# A Helical Binder on the Surface of Gluconokinase

The binder covers a patch of short helices and loops on gluconokinase from Kickxellaceae, where aliphatic and aromatic side chains are flanked by charged ones. It is an 83-residue minibinder that makes contact mainly through its first and fourth helices. All structures and binding outcomes here are computational estimates, and none has been measured.

Target sequence: MRVQDSYSEFPVRAVIVMGVSGCGKSTIGRHLAHLLGDAPFIDADTLHSAENIRLMESGQPLSDSNRWPWLKRVREEIERASSKLLEGHDSSLRGARRIIGSSPLFSSSSWLGGRGERLYVVCACSALKRSYREFLSRGDPENAKADRLTHDTVFAFVDVTKAELERRLRLRKGHFFDGRLLDSQLETLDPPDVTREAAVVVYGEGSEEQVAADAYRQVCNYVTKNSL

Starting binder sequence: SILDDIRAAIKVVRLALAYHGLITDEEYEILRYGGKDPIRNFYPVRAALRRARRRLRRLGYTEDAQAVQALIDALEDEYRRSQ

A model of the two together, with the target as the first chain:
């Protein structure tokens, strides 16, 4: 057995831009996807059921029973995007071999997944509880075709103070500010423990460009903790 | 398409040589950006590939140098067809 092969990194990394409402998850996530080479972007809010949308529009917080089916859809969409990227990559690799053949340096794909040449999927998802983050990072044990993901996962926590979140929400044109929803999300938030989770913290105060650049830097500097 | 295969081959060559420390930063950037439209960027892409092939041959990577030559040949054929 080759020890170097047991160190192989996933060629696709899902980056989940997480945080409470108002932190800029979708805006930052779209910008980050662009910085990562126009990675596919998924906005998890678009995957809510009609029932979840009705509850949120009425001002009601979602229960765990509403969130788990939604999180399952989010995980499925990330995996679908990851699989599509890998299929495109494998197809491209077969195409390259029709031109250059199989020579020692060019017949391996060990260069994919390291040193900034990784494929990315970016998702904006609140992911406020550690249990949600663990769920999103694992395959579905009840679906044999998806029991193992084709990607690893890193969470990018957009860290914004409560005062700044309140300021942003009050400044939204045409919106009634309701601090109860923000308070509910902040009480739900279990900030990622970067010593125990695959997560980075992004300084979330500043221009969209500044925050996205920090997210890019944190993601690119992230080192996988469980090297084999 | 053959042109898609050429683009993929340029990418494989760029990434594999960078991984092994066998490409200069200038050649890498030319192949990264010029390799997306290698007909429009034919001359700089071919020059970068020729320099990489020469380096590979000089360092004893004979099979890999021949692989780069095959890529150069395919690129030249497609360039002629586009004229």
């Amino acid at each position: 057995m080759r020890v170097q092969d047991s160190y192989s990194e996933f060629p696709v990394r899902a980056v989940i831009v997480m945080g409470v409402s108002g932190c800029g998850k979708s805006t930052i996530g779209r910008h980050l996807a662009h910085l990562l080479g126009d990675a596919p972007f998924i906005d998890a809010d678009t995957l809510h059921s009609a029932e979840n949308i009705r509850l949120m529009e009425s001002g009601q917080p979602l229960s765990d029973s509403n969130r788990w089916p939604w999180l399952k859809r989010v995980r499925e969409e990330i995996e679908r995007a990851s699989s599509k990227l890998l299929e495109g990559h494998d197809s491209s690799l077969r195409g390259a071999r029709r031109i250059i053949g199989s020579s020692p340096l060019f017949s391996s794909s060990s260069w994919l997944g390291g040193r900034g040449e990784r494929l990315y999927v970016v998702c904006a998802c609140s992911a406020l509880k550690r249990s949600y983050r663990e769920f999103l990072s694992r395959g579905d044990p009840e679906n044999a075709k998806a029991d193992r993901l084709t990607h690893d996962t890193v969470f990018a926590f957009v860290d914004v103070t409560k005062a700044e979140l309140e300021r942003r929400l009050r400044l939204r044109k045409g919106h009634f500010f309701d601090g109860r929803l923000l308070d509910s999300q902040l009480e739900t938030l279990d900030p990622p423990d970067v010593t125990r989770e695959a997560a980075v913290v992004v300084y979330g105060e500043g221009s969209e460009e500044q925050v996205a650049a920090d997210a890019y830097r944190q993601v690119c500097n992230y080192v996988t903790k469980n090297s084999l | 398409s053959i042109l898609d295969d050429i683009r993929a081959a340029i990418k494989v060559v760029r990434l594999a040589l960078a991984y092994h420390g066998l490409i200069t930063d200038e050649e890498y950037e030319i192949l990264r950006y010029g390799g997306k439209d290698p007909i429009r960027n034919f001359y700089p892409v071919r020059a970068a590939l020729r320099r990489a092939r020469r380096r590979l041959r000089r360092l004893g990577y004979t099979e890999d140098a021949q692989a780069v030559q095959a890529l150069i040949d395919a690129l030249e054929d497609e360039y002629r067809r586009s004229q």

Replacements are always in the binder. Below, Leu35 and all residues numbered 89 or higher belong to the target, and the rest to the binder.

## Helices 1 and 4 across the hydrophobic patch

Do Val12→Tyr, Asp64→Glu, Ala70→Pro and Leu71→Phe make the binder stick better? No, predicted binding is far worse. Tyr12 adds hydrogen bonds to the target backbone at Phe106 and Ser107, and Phe71 keeps leucine's partners, but Glu64 loses a hydrogen bond to the backbone of Leu105. Proline may also distort helix 4, though no single replacement can be blamed.

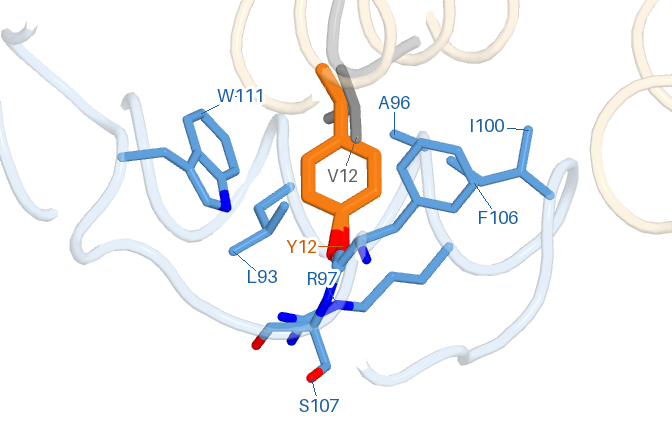
Val12→Tyr near Leu93, Ile100, Phe106 and Trp111, with the old side chain gray, the new one orange and target residues blue. Here and below, any dashes link polar atoms that lie close in one sampled model; only those that persist from model to model count as bonds in the text.

Does Ile6→Tyr leave binding better or worse than the best design so far? Neither; predicted binding is about equal. Both side chains rest against the target's Ile99, so the ring seems to add little. The starting design stays.

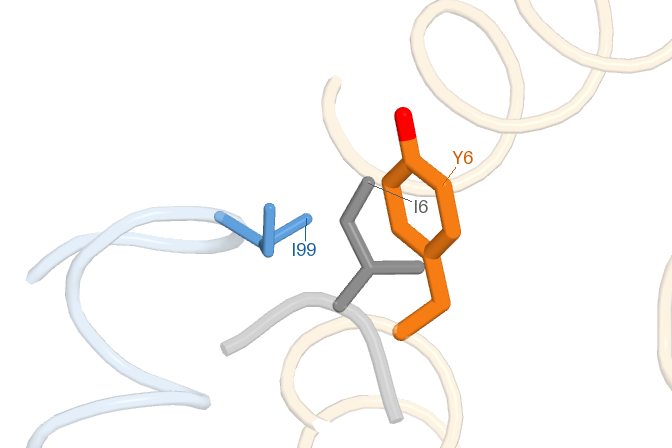
Ile6→Tyr beside the target's Ile99.

With Asp5→Glu, Leu22→Tyr, Leu56→Trp and Ala67→Val, is binding tightened or loosened? Greatly loosened, the prediction suggests. Glu5 keeps the salt bridge to the target's Arg98, Tyr22 finds no steady partner, and Trp56 and Val67 both meet Phe106. The binder shifts and loses contacts with Phe106 and Trp111, perhaps displaced by the added bulk.

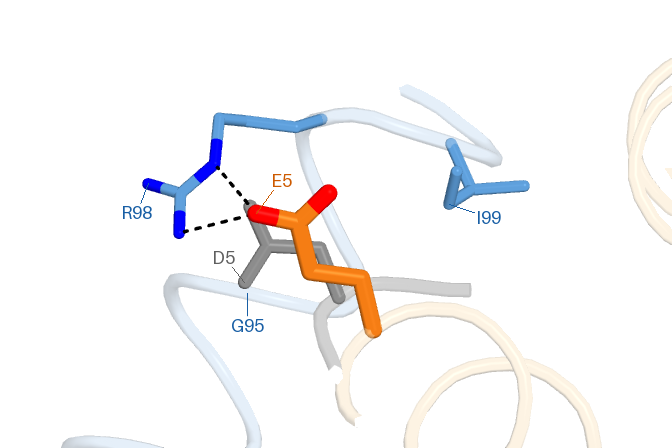
Asp5→Glu near the target's Gly95, Arg98 and Ile99.

In what direction, if any, do Asp5→Asn, Ala9→Lys, Leu15→Glu and Tyr61→Phe move binding? Sharply downward in the prediction, with no reliable bound arrangement. Asn5 lacks the charge that paired with Arg98, Lys9 brings bulk where alanine met Ala96, and Glu15 would face the like-charged Glu117. Any of these could contribute.

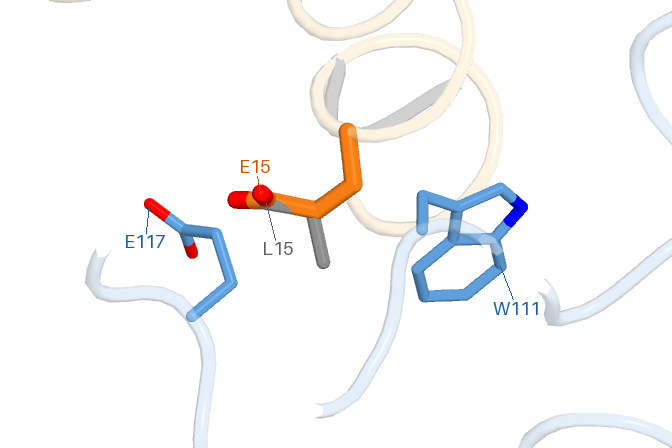
Leu15→Glu near the target's Trp111 and Glu117, laid onto the earlier design's pose.

Do Ala8→Tyr, Ala16→Ser, Asp64→Tyr and Ala70→Asn weaken or strengthen the association? They are predicted to strengthen it, and all four are carried forward. Tyr8 reaches beyond alanine's partners to touch the target's Leu93 and hydrogen-bond with His89. Ser16 adds hydrogen bonds to Trp111 and the Leu105 backbone. Tyr64 gives up aspartate's hydrogen bonds but lies against Ser103, Leu105 and Phe106, while Asn70 only grazes Ile99. The gain belongs to the group.

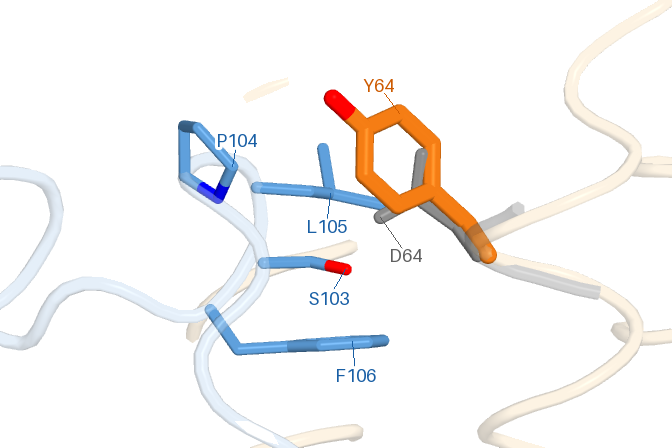
Asp64→Tyr beside the target's Ser103, Pro104, Leu105 and Phe106.

## Helix 1 from Arg98 to Glu117

Does Ala9→Val improve the binder's hold? No, predicted binding is far worse, and the binder cannot be placed with confidence. Ala9 sits against the target's Ala96, where there is probably too little room for a branched side chain.

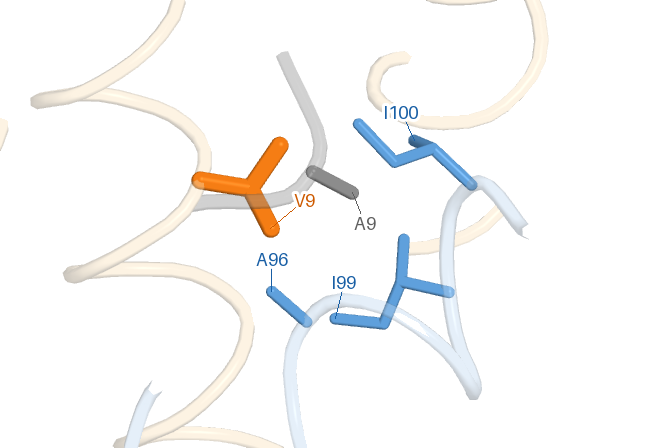
Ala9→Val near the target's Ala96, Ile99 and Ile100.

Is binding better or worse with Tyr19→Ala? The computed result is about equal, so tyrosine stays for now. Alanine loses contact with the target's Ser110 and Arg115 but still touches Trp111, suggesting that the ring is dispensable here.

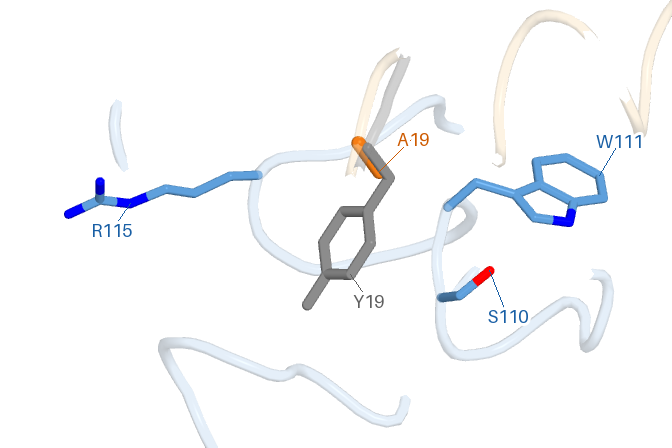
Tyr19→Ala beside the target's Ser110, Trp111 and Arg115.

Does Leu15→Phe tighten or loosen binding? It loosens it in the model. Phenylalanine meets the same target residues, Trp111 and Glu117, while nearby Ser16 loses its hydrogen bond to Trp111. The larger ring may fit awkwardly, but the contacts do not settle the cause.

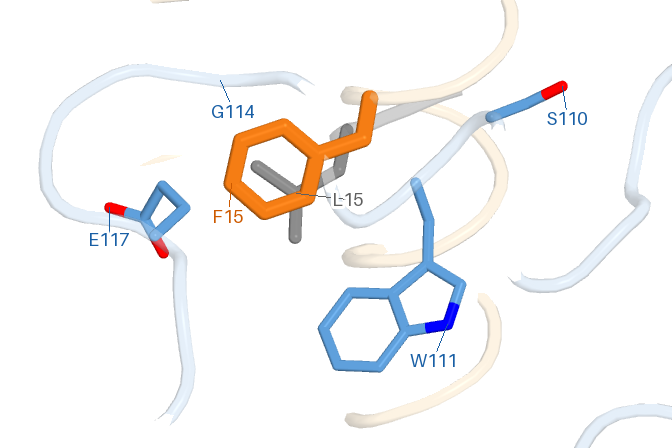
Leu15→Phe near the target's Trp111 and Glu117.

Which way does Val12→Met move binding? Predicted binding falls steeply. Valine nestles among the target's Leu93, Ile100, Phe106 and Trp111, and methionine touches all but Trp111. A long, flexible side chain seems to suit this hollow less well than a compact one.

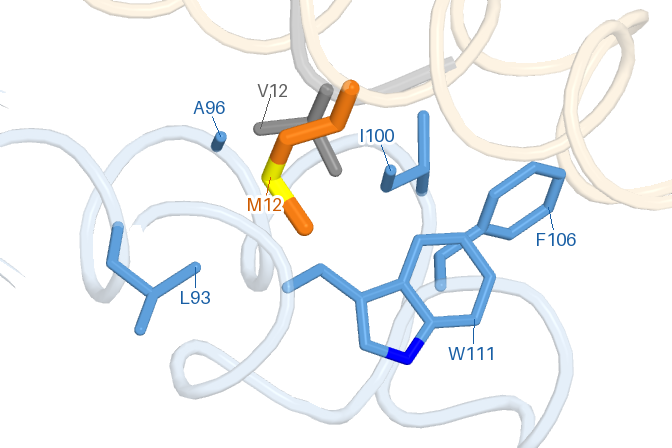
Val12→Met among the target's Leu93, Ile100, Phe106 and Trp111.

Does Ala18→Lys weaken or strengthen the association? The model has it strengthened, and Lys18 joins the best design so far. Alanine had no steady partner, and lysine only brushes the target's Glu117. Tyr19 gains a hydrogen bond to Glu117, while Val12's contact and Ser16's hydrogen bond with Trp111 are lost. Positive charge near the glutamate may help, although no lysine salt bridge appears.

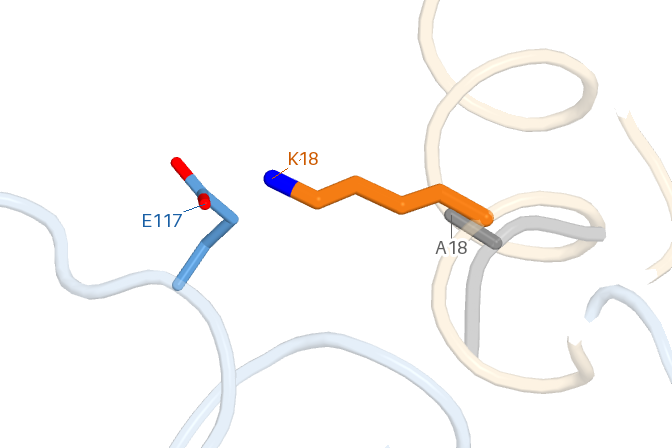
Ala18→Lys near the target's Glu117.

Does Asp5→Ala make the binder stick better? No, predicted binding is much worse. Alanine still touches the target's Gly95 but cannot form the salt bridge to Arg98, and at the helix's other end Tyr19 loses Glu117. The charge pair probably anchors helix 1.

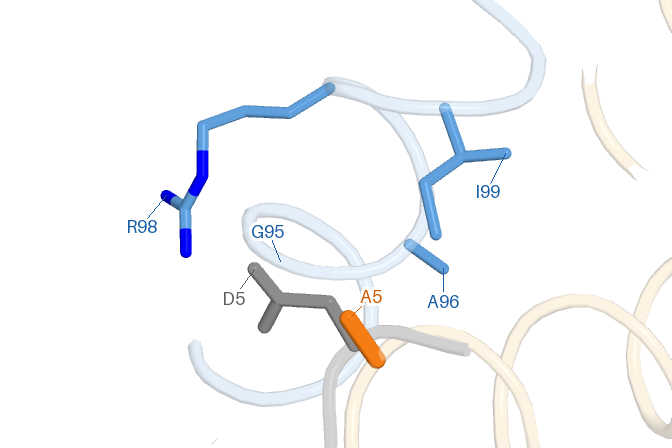
Asp5→Ala near the target's Gly95 and Arg98.

## Around Trp111 and the Leu105–Phe106 ridge

Do Leu15→Ala, Tyr19→Ala, Asp25→Glu and Thr62→Gly leave binding better or worse? Better, by prediction, and all four are kept. Both alanines still touch the target's Trp111, though position 19 loses its hydrogen bond to Glu117. The binder's Lys11 now meets Trp111 and forms a salt bridge with Glu117, perhaps because smaller neighbors make room. Positions 25 and 62 have no steady target contact before or after, and no replacement can be credited alone.

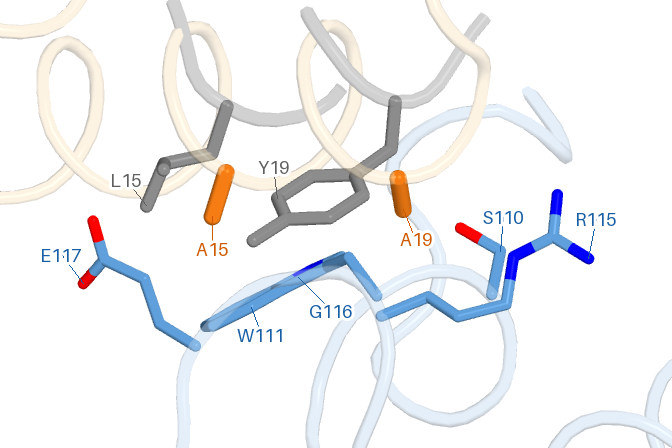
Tyr19→Ala and Leu15→Ala near the target's Trp111, Arg115 and Glu117.

With Arg14→His, Arg32→Ser, Tyr64→Leu and Leu71→Lys, is binding tightened or loosened? It is predicted to loosen greatly, and no dependable complex emerges. The old side chains supplied a salt bridge to Glu117, a hydrogen bond to the Leu35 backbone, a ring against Leu105 and Phe106, and nonpolar contact with Ile99 and Ile100, respectively. Their separate importance cannot be judged.

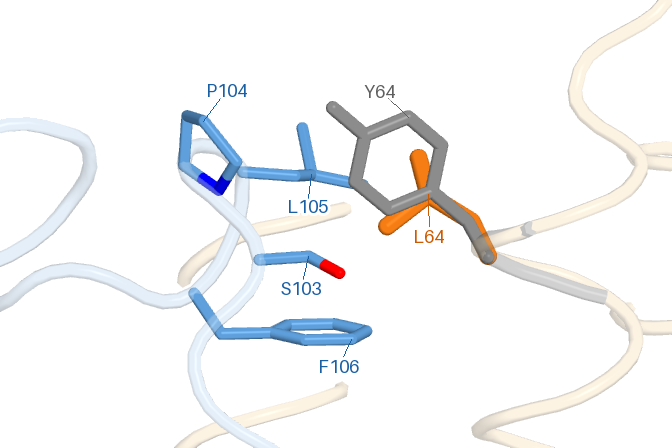
Tyr64→Leu near the target's Ser103, Leu105 and Phe106, laid onto the earlier design's pose.

In what direction, if any, does Val12→Thr move binding? Predicted binding stays about where it is, and valine remains. Threonine has nearly the same shape and keeps the target's Leu93, Ile100, Phe106 and Trp111 as partners. Beside the methionine result, this suggests that shape matters more here than strict hydrophobicity.

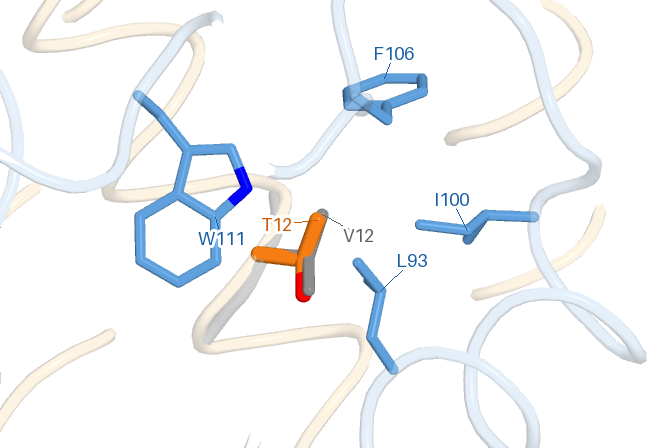
Val12→Thr among the target's Leu93, Ile100, Phe106 and Trp111.

Do Arg14→His, Ala15→Arg, Ser16→Val and Asn70→Tyr weaken or strengthen the association? They weaken it greatly in the model. Arg15 gains a salt bridge to the target's Glu117, but Lys11 and position 14 lose theirs. Val16 loses Phe106, Trp111 and the hydrogen bond to the Leu105 backbone. Tyr70's new contact with Ile100 apparently cannot make up for these losses.

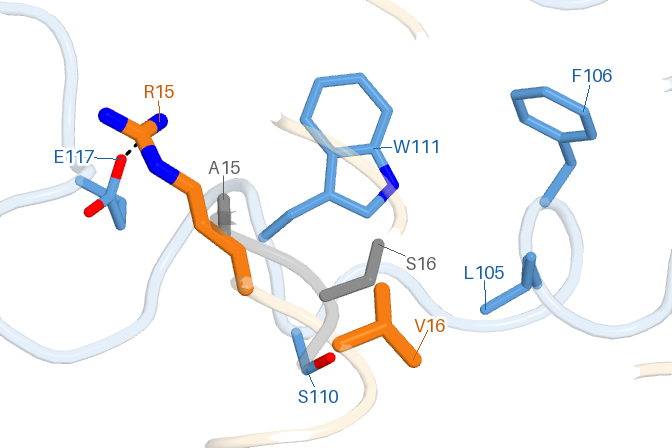
Ser16→Val and Ala15→Arg near the target's Leu105, Phe106, Trp111 and Glu117.

Do Tyr8→Ser, Ser16→Ala, Lys18→Ala and Ala19→Lys improve the binder's hold? No, computed binding is far worse. Ser8 hydrogen-bonds to the target's Ser92 but cannot reach His89 or Leu93. Ala16 loses serine's hydrogen bond, and Ala18 has no steady contact. Lys19 bonds to the Ser110 backbone, while Lys11 loses Trp111 and Glu117. The damage may be shared.

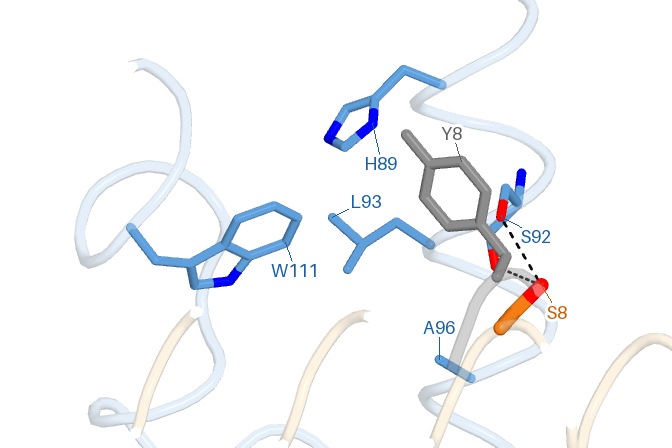
Tyr8→Ser near the target's His89, Ser92, Leu93 and Ala96.

Does Ala19→Glu leave binding better or worse than the best design so far? Worse, according to the prediction. Glutamate hydrogen-bonds to the backbone of the target's Arg115 but gives up Trp111, and Lys11's salt bridge to Glu117 disappears. Negative charge so near Glu117 may be unfavorable.

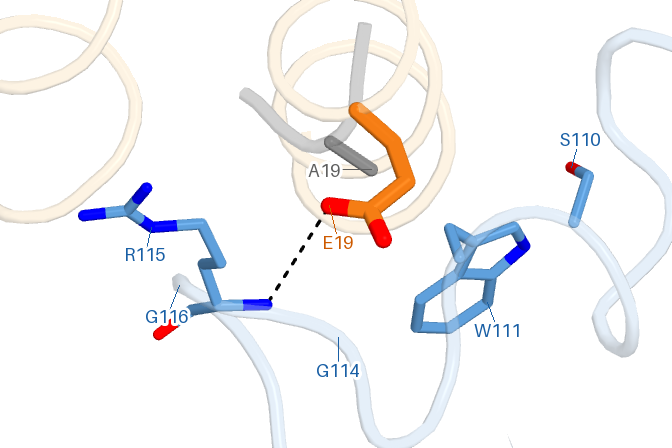
Ala19→Glu near the target's Trp111, Arg115 and Gly116.

## The whole interface

The best design overall comes from the twelfth trial and is predicted to bind far better than the start, with a confidently modelled interface. It carries Ala8→Tyr, Leu15→Ala, Ala16→Ser, Ala18→Lys, Tyr19→Ala, Asp25→Glu, Thr62→Gly, Asp64→Tyr and Ala70→Asn.

Final binder sequence: SILDDIRYAIKVVRASLKAHGLITEEEYEILRYGGKDPIRNFYPVRAALRRARRRLRRLGYGEYAQAVQNLIDALEDEYRRSQ

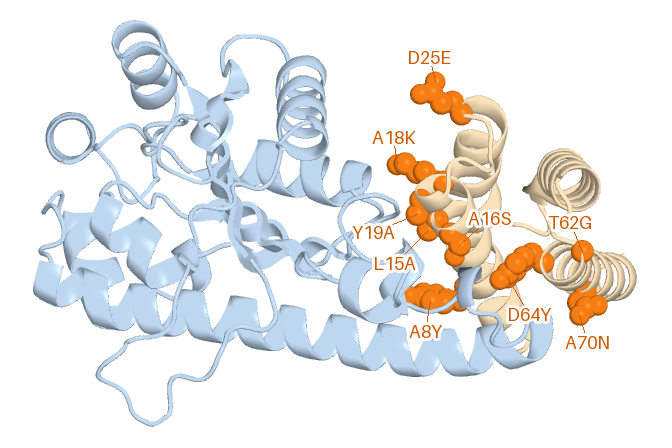
The final complex, with the target pale blue, the binder pale orange and side chains that differ from the start as orange spheres.

The predictions favor compact side chains where helix 1 crosses the target's hydrophobic patch: alanine at binder position 9, and valine or threonine at 12. Alanine at 15 and 19, serine at 16 and tyrosine at 8 and 64 are also favored, though each arrived as part of a group. Ala67 and Leu71 complete the nonpolar contact around the target's Ile100.

At the edges, the predictions favor complementary charge: Asp5 against the target's Arg98, and Lys11, Arg14 and Lys18 near its Glu117. They argue against enlarging positions 9, 12 or 15, removing the acid at 5, or adding one at 19, even when the replacement brings a new hydrogen bond.